# Fitting a nanobody to a proline-rich loop

How does a binder grip a surface built largely from alanine, proline and glycine? These residues offer small nonpolar patches and exposed backbone, but no side chains that form hydrogen bonds or salt bridges. At this site they lie beside a tryptophan and several charged residues, so shape and polarity both need attention.

The target is a predicted transcriptional regulator from Actinomycetes, possibly just one domain of it. The binder is a nanobody, with three variable loops (CDR1, CDR2 and CDR3) on a framework. All structures and binding effects here are computed from models, not measured.

Target sequence: MNRPGRQDSGGDRPLGPLETAVMNVLWAAPGPLTVRQMVDALAERDLAYTTVMTVLDNLHRKGWADRDLAGRAYRYRPRATREEHVGQVMAEALSTAADQHAALARFVDAMTPAEAAALRELLDQRREAAP

Starting nanobody: QVQLQESGGGLVQAGGSLRLSCAASGTSLSDYTSGWYRQAPGKERELVAGISDGGSTVYADSVKSRFTISRDNAKNTVYLQMNSLKPEDTAVYYCAAYLYSDDDDIYWGQGTQVTVSS

Backbone model:
Amino acid sequence: MNRPGRQDSGGDRPLGPLETAVMNVLWAAPGPLTVRQMVDALAERDLAYTTVMTVLDNLHRKGWADRDLAGRAYRYRPRATREEHVGQVMAEALSTAADQHAALARFVDAMTPAEAAALRELLDQRREAAP
Amino acid sequence: QVQLQESGGGLVQAGGSLRLSCAASGTSLSDYTSGWYRQAPGKERELVAGISDGGSTVYADSVKSRFTISRDNAKNTVYLQMNSLKPEDTAVYYCAAYLYSDDDDIYWGQGTQVTVSS
């Protein structure tokens, strides 16, 4: 009766190709979009209106998009920036590690020098704001 | 307060080009998704092009390959280069800026008329 656990955040699994395409449009649009506007933005994919509506509703259910009723149509917007969602996915992945220090060590080992420099800069900024 | 000022609209022959500019004041556009909508008489406002804070772009199918959105953060300005204009591109073009993280307010310019004659 009660399986509580399917409350996994949208950050636990990667978006499929169509979900990614829809989110990329939402992230680049300077305002919320209706289903019709999304269909038009993805016209090259020749998608049915109901297909796009279903994907947007699923993204809303998964927490990737919010919607508001404006007149007779829902308008969809991203719930967070792409970078905020990626950060949430990264934090969640780390939280599942049995040894977070080891996981971080592997992550750091995989970084390019540019990424490592950026990370050092961000950590320095956080230290300046700390205790 | 974000304030947006469009320029560059006008009358042009089919096949011609225009460059729309939207200068922002009151904040830096570098943190906003910005772009252009248009509205022809009797039609709903439609997305033309957008550019995210990270530089990713989106275009309506009807303008792909003909229109190019760009942003100059130093001038706090977003541009729409419109080439190969068609009579169906005739509309009022509105600059928009959007920050969706805390609320869903869209900041709008007053609009600039583009008229493409055949």
């Amino acid at each position: 009766m009660n399986r509580p656990g399917r409350q996994d955040s949208g950050g636990d699994r990667p978006l499929g190709p169509l979900e990614t395409a829809v989110m990329n449009v939402l992230w680049a649009a300077p305002g919320p979009l209706t289903v019709r506007q999304m269909v038009d933005a993805l016209a090259e994919r020749d998608l049915a209106y109901t297909t796009v509506m279903t994907v947007l509703d699923n993204l809303h259910r998964k927490g990737w998009a919010d919607r508001d009723l404006a007149g007779r149509a829902y308008r969809y917007r991203p719930r967070a920036t792409r970078e905020e969602h990626v950060g949430q996915v990264m934090a969640e992945a780390l939280s599942t590690a049995a040894d977070q220090h080891a996981a971080l060590a592997r992550f750091v080992d995989a970084m390019t020098p540019a990424e490592a420099a950026a990370l050092r800069e961000l950590l320095d900024q956080r230290r300046e704001a700390a205790p | 307060q974000v304030q947006l000022q469009e320029s560059g609209g006008g009358l042009v022959q089919a096949g011609g080009s225009l460059r729309l500019s939207c200068a922002a004041s009151g904040t830096s556009l570098s943190d906003y998704t910005s772009g252009w909508y248009r509205q022809a008489p009797g039609k709903e406002r439609e997305l033309v092009a957008g550019i995210s804070d990270g530089g990713s772009t989106v275009y309506a199918d009807s303008v792909k390959s003909r229109f190019t959105i760009s942003r100059d953060n130093a001038k706090n300005t977003v541009y729409l280069q419109m080439n190969s204009l068609k009579p169906e591109d005739t509309a009022v073009y509105y600059c928009a800026a959007y920050l969706y993280s805390d609320d869903d307010d869209i900041y709008w310019g007053q609009g600039t008329q583009v008229t493409v004659s055949s």

Numbering runs sequentially along each chain and follows no antibody scheme. On the target, a helix carrying W27 and A28 leads into the loop A29, P30, G31, P32. A nearby strand carries R75, R77 and P78, followed by A80 and T81 in another loop. Each candidate is made from the best design so far and compared with it.

## I51→F and Y98→R

This candidate, altered in CDR2 and CDR3, ranks worse. Binder position 51 keeps its backbone hydrogen bond to target A28, which needs no particular side chain. Y98 lies across target P30, G31 and P32, whereas arginine keeps only P30 and brings positive charge near target R77. Lost coverage and repulsion are plausible costs, though the substitutions are not tested separately.

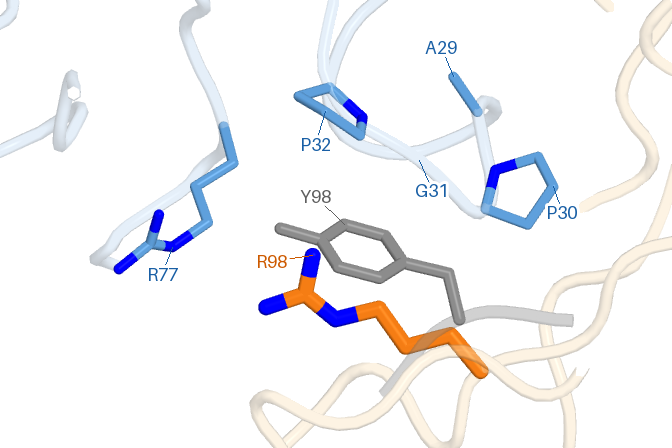
Y98→R beside target P30, G31, P32 and R77, with the old side chain gray, the new one orange and target residues blue. Here and below, any dashes link polar atoms that lie close in one sampled model; a bond that most other predictions lack is treated as absent in the text.

## S56→Q and Y98→G

The pair ranks worse. In CDR2, Q56 gains a hydrogen bond to target R82. Glycine at 98, however, only grazes target P30, and binder I106 loses contact with target P32. The new bond may be too little to repay the loss of a ring that covers the loop.

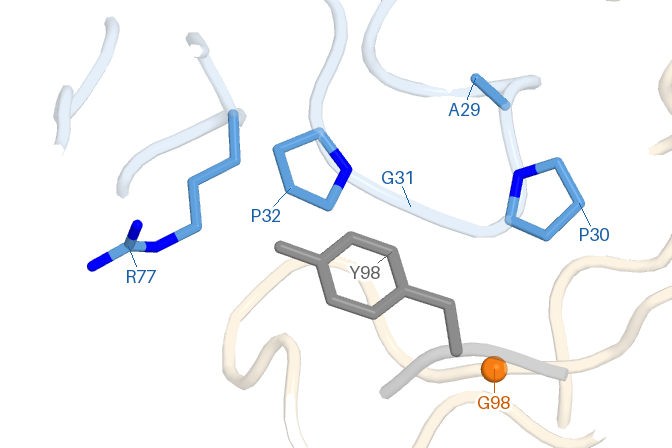
Y98→G beside target A29 to P32 and R77.

## T33→D, S34→G, Y98→F and Y100→R

These CDR1 and CDR3 substitutions rank far worse, and the model cannot place the nanobody reliably. Beforehand, binder T33 hydrogen-bonds to the backbone of target W27 and rests against A28, A29 and P30, while binder Y100 meets target W27, P78 and T81. Putting charges into both largely nonpolar contacts could be costly. The milder changes at 34 and 98 cannot be judged separately.

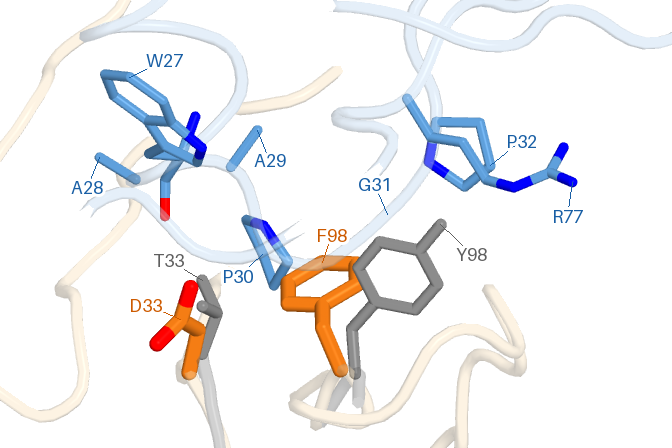
Y98→F and T33→D, overlaid on the earlier pose, near target W27 to P32 and R77.

## Y98→G and Y100→E

Replacing both CDR3 tyrosines ranks worse and leaves the binding geometry uncertain. Their rings had covered the target's P30 loop and the patch around W27. Flat aromatic faces generally sit well against proline and tryptophan, and neither glycine nor glutamate offers such a surface.

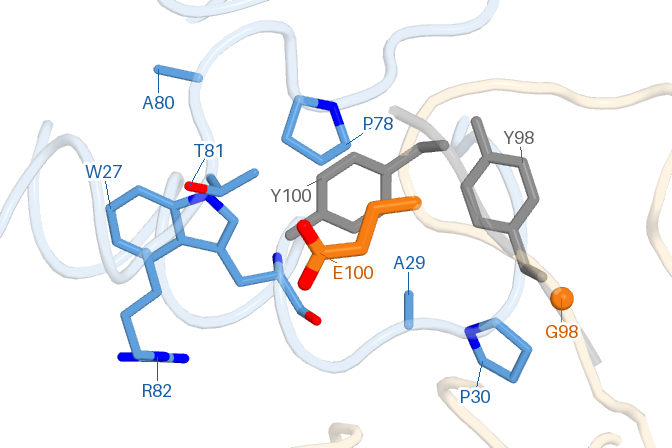
Y100→E and Y98→G near target W27, P30, P78 and T81.

## S52→T and D105→E

This candidate ranks better. In CDR2, S52 only brushes target W27 and A28, while threonine settles against A28, plausibly through its extra methyl group. CDR3 position 105 has no persistent contact before or after, and framework L47 loses its contact with target P30. The fit at 52 is a reasonable explanation, but it is not isolated. Both substitutions are carried forward.

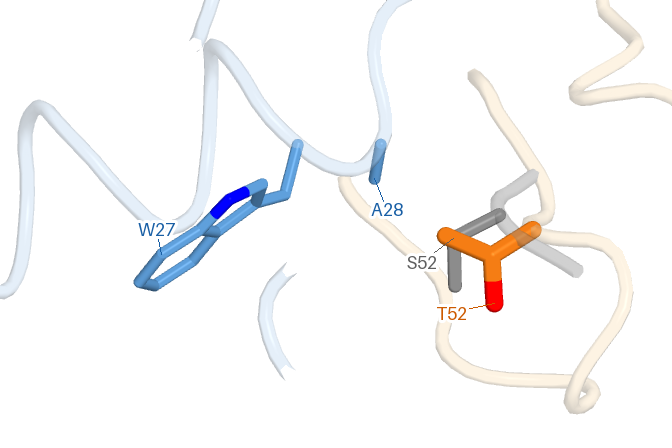
S52→T beside target W27 and A28.

## T33→D and G50→S

The ranking is far worse, with no dependable complex. Binder T33 had rested on target A28, A29 and P30, and G50 in CDR2 lay just within reach of A28 and P30. Aspartate may be hard to bury here, and even serine may crowd the space that glycine leaves open.

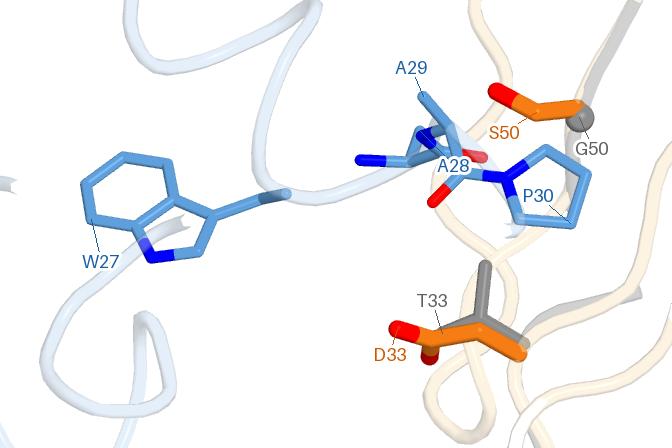
T33→D and G50→S, overlaid on the earlier pose, near target W27 to P30.

## S56→D, T57→G, Y59→F and Y100→T

Together these rank far worse, and the nanobody's placement becomes unclear. The original CDR2 residues make only glancing contacts, 56 and 57 with target A28 and 59 with A41. Y100 has more to lose, since threonine is probably too short to span target W27, P78 and T81. The CDR2 changes could also contribute.

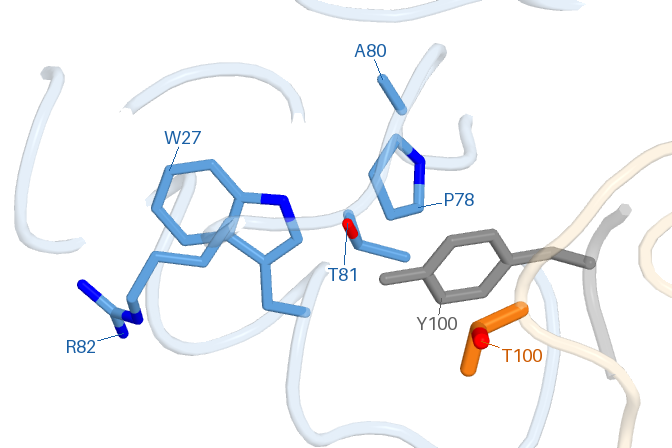
Y100→T, overlaid on the earlier pose, near target W27, P78 and T81.

## G35→H

This single CDR1 substitution ranks far worse and yields no trustworthy pose. Binder G35 makes only slight contact with target P30, yet it evidently matters. The likely reason is space: glycine lets the proline approach closely, and a histidine ring could block it or disturb the nanobody's own fold.

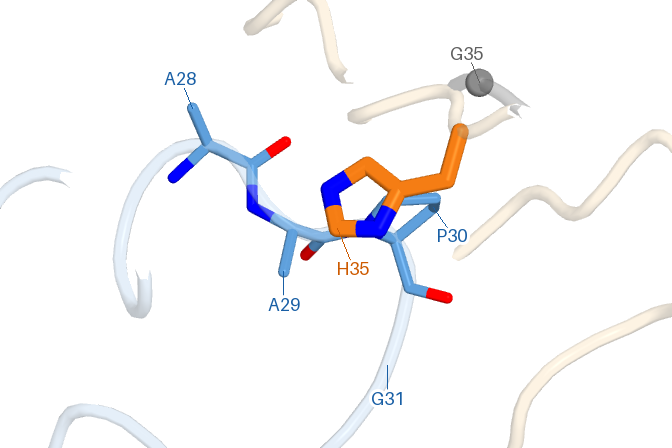
G35→H, overlaid on the earlier pose, near target A28 to G31.

## T33→I, G50→D, T57→I and I106→Y

Spread over all three CDRs, this set ranks far worse. The model finds no convincing arrangement. Binder T33, G50 and T57 had bordered target A28, and I106 had skimmed P30 to P32. Every replacement is larger, which suggests crowding, and D50 also adds charge beside a nonpolar surface.

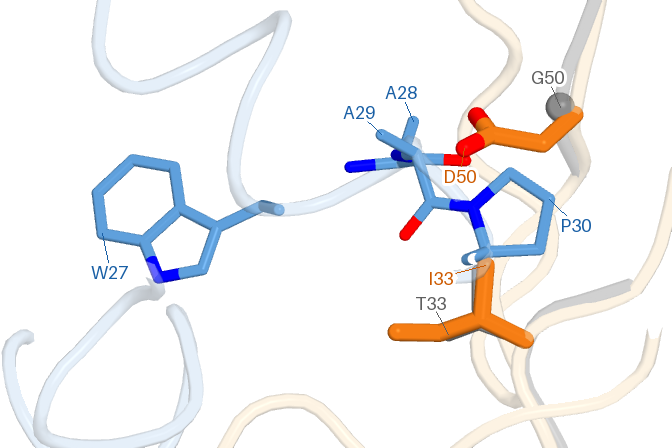
T33→I and G50→D, overlaid on the earlier pose, near target W27 to P30.

## S56→T

Threonine at this CDR2 position ranks better and is kept. It adds a methyl group while retaining the hydroxyl, but like serine it merely grazes target A28. The contacts do not explain the gain.

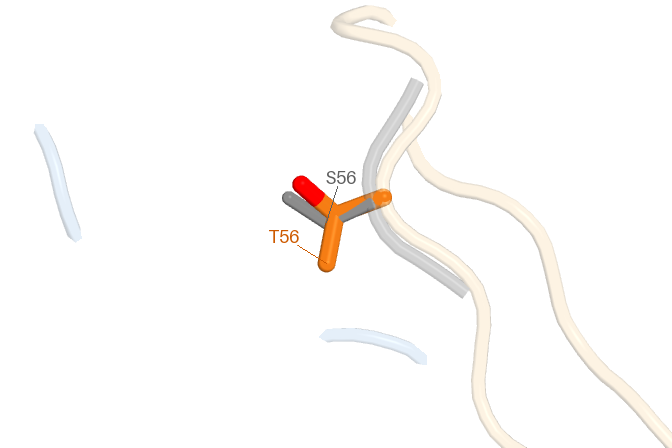
S56→T, with no target residue close enough to be drawn.

## T33→K

The candidate ranks about the same, so T33 stays. Lysine preserves the contacts with target A28, A29 and P30 and hydrogen-bonds to the backbone of L26, W27 and A29. Meanwhile, binder Y100 loses its contact with target P78 and a hydrogen bond it had been making to the L26 backbone. Gains and losses may cancel. Charge is thus tolerable at 33, perhaps when a long nonpolar stem delivers it to backbone carbonyls.

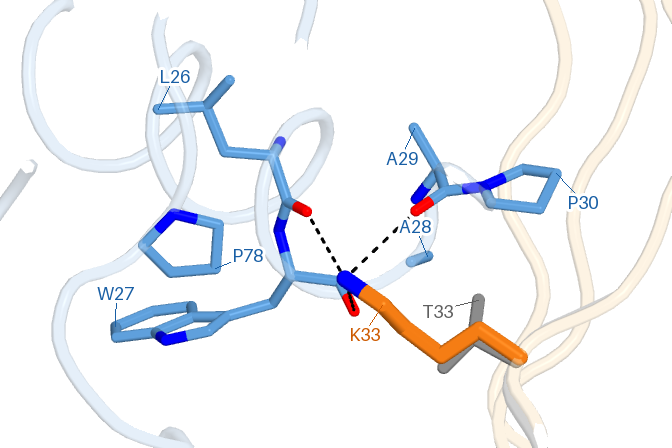
T33→K beside target L26 to P30 and P78.

## D104→G

The ranking is essentially unchanged, and D104 is retained. This CDR3 aspartate forms a salt bridge with target R77 but also lies near the negative target D68. Glycine removes both attraction and repulsion, while framework K64 gains a salt bridge with target E44. A salt bridge in such mixed surroundings may be worth little overall.

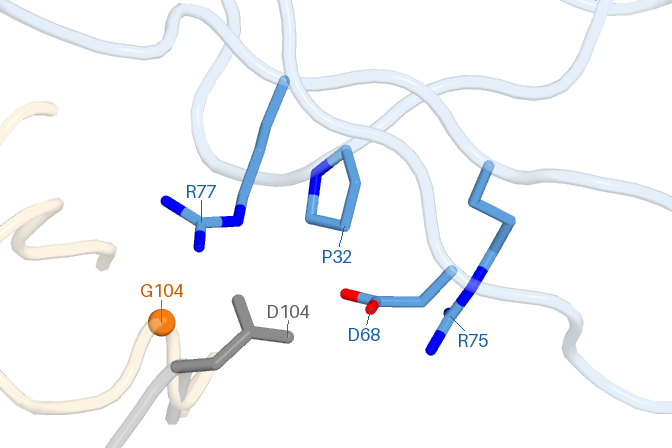
D104→G near target P32, D68, R75 and R77.

## T56→K, L99→R, D102→E and I106→P

This combination ranks better, and all four substitutions are carried forward. In CDR3, proline at 106 contacts target G31 and P32, where isoleucine in the preceding design engaged only G31. Binder E105 now forms a salt bridge with target R75, although binder Y37 and Y100 lose hydrogen bonds to the target backbone. K56 remains marginal to target A28, and positions 99 and 102 make no lasting contact. Proline may both fit the target loop and steady CDR3, but the credit belongs to the group.

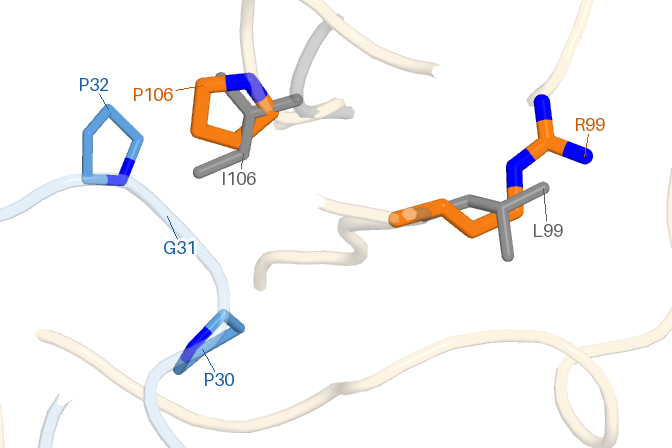
I106→P and L99→R, with target P30, G31 and P32.

## Y98→E, Y100→P, D103→N and E105→R

These CDR3 changes rank far worse, leaving no credible pose. In the best design so far, target R77 hydrogen-bonds with binder Y98 and with the backbone of Y100 and D103. The candidate removes both rings, restricts the backbone at 100, and reverses the charge that paired with target R75. Any of these could undo the fit.

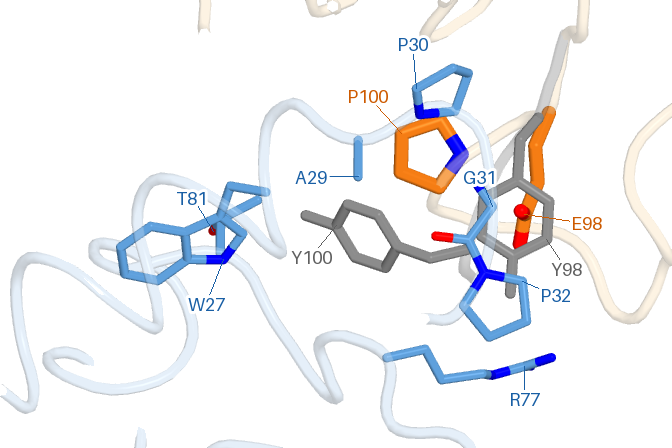
Y98→E and Y100→P, overlaid on the earlier pose, near target W27, P30, P32 and R77.

## G50→N, Y59→F, Y100→R and P106→I

Far worse is the ranking for this set, whose docking is unresolved. Asparagine adds bulk near target A28 and P30, and phenylalanine removes a hydroxyl from a residue near A41. Arginine replaces the ring against target W27 with a positive group in the neighborhood of R77. Isoleucine at 106 served in earlier designs, so that reversal alone seems an unlikely cause.

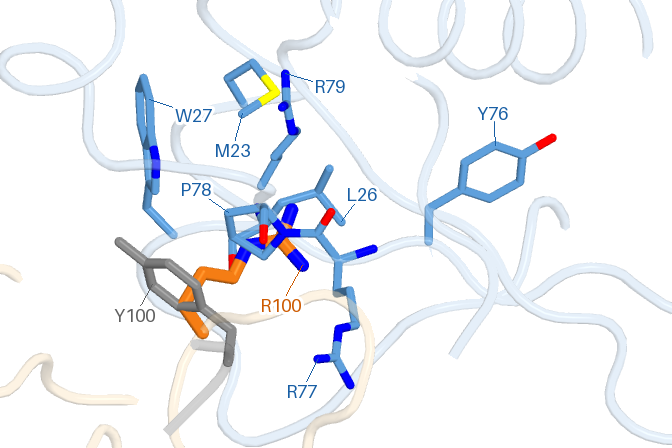
Y100→R, overlaid on the earlier pose, near target L26, W27, R77 and P78.

## Y100→V and P106→N

The two CDR3 substitutions rank far worse. Valine still meets target P78 and A80, but loses W27, T81 and the backbone hydrogen bond to R77. Asparagine only skims the loop that P106 rested against. Binder D103 also lets go of target R77, and binder E105 of R75. The losses extend beyond the substituted positions, suggesting that the CDR3 contacts support one another.

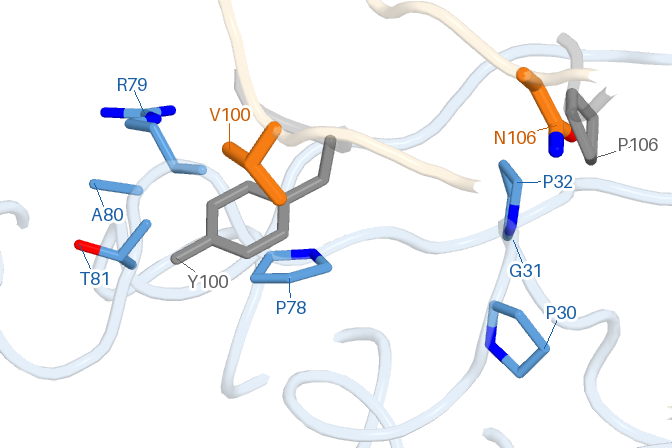
Y100→V and P106→N near target P30 to P32 and P78 to T81.

## I51→W, T52→L, Y100→E and D103→W

This candidate ranks far worse and cannot be positioned with confidence. Tryptophan and leucine enlarge the CDR2 residues next to target A28, possibly overfilling the space. Glutamate removes the aromatic contact with target W27, and W103 adds bulk where the binder backbone meets target R77. The individual costs are unknown.

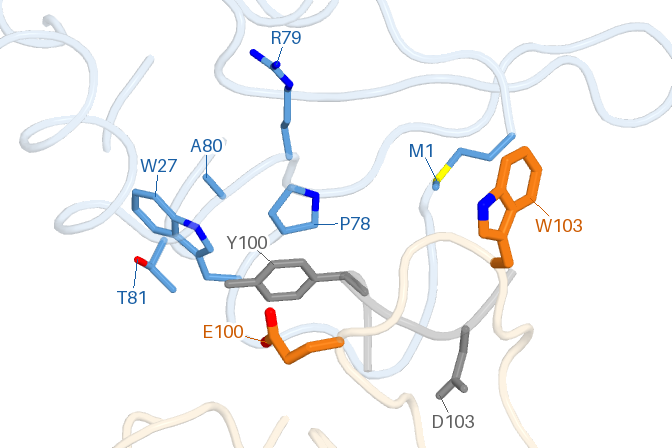
Y100→E and D103→W, overlaid on the earlier pose, near target W27 and P78 to T81.

## T33→V, Y98→W, S101→Q and P106→V

The result ranks far worse, without a reliable model of the complex. Binder T33, Y98 and P106 had together enclosed target A28 to P32, while S101 had no consistent contact. Tryptophan is still aromatic, but it is larger and lacks tyrosine's hydroxyl, a likely partner for target R77. Preserving nonpolar character alone appears insufficient.

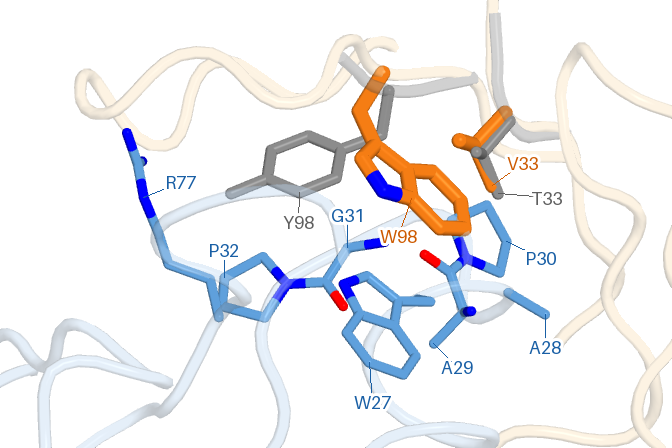
Y98→W and T33→V, overlaid on the earlier pose, near target W27 to P32 and R77.

## What this target wants from a binder

The best design overall carries S52→T, S56→K, L99→R, D102→E, D105→E and I106→P. It ranks far better than the start, and its interface is predicted with confidence.

Final nanobody: QVQLQESGGGLVQAGGSLRLSCAASGTSLSDYTSGWYRQAPGKERELVAGITDGGKTVYADSVKSRFTISRDNAKNTVYLQMNSLKPEDTAVYYCAAYRYSEDDEPYWGQGTQVTVSS

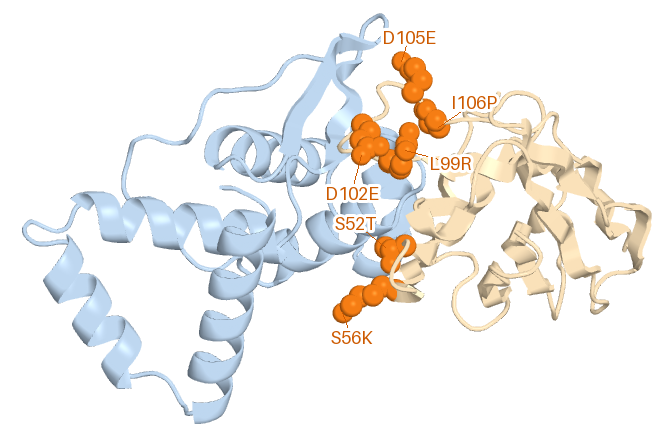
The final complex, with the target pale blue, the binder pale orange and side chains that differ from the start as orange spheres.

The predictions favor a close fit around target A28 to P32. Binder T33, Y37, A96 and Y98 surround P30, T52 and V58 meet A28, and P106 rests on G31 and P32. Compact side chains suit 33, 52 and 106, though lysine is tolerated at 33. Glycine is favored at 35, where histidine alone is very costly, and probably at 50, which is changed only in combinations.

They also favor tyrosine at both 98 and 100, with one ring over the target's proline loop and the other against W27, P78, A80 and T81. Every candidate that replaces either ranks worse, although each carries other substitutions too.

Around this center, the favored design offers hydrogen bonds to target R77 and an acidic E105 to target R75, while framework R45 and D61 meet the helix from target Q37 to E44. The predictions argue against crowding A28 and P30, stripping away the CDR3 rings, or facing the target's arginines with positive charge.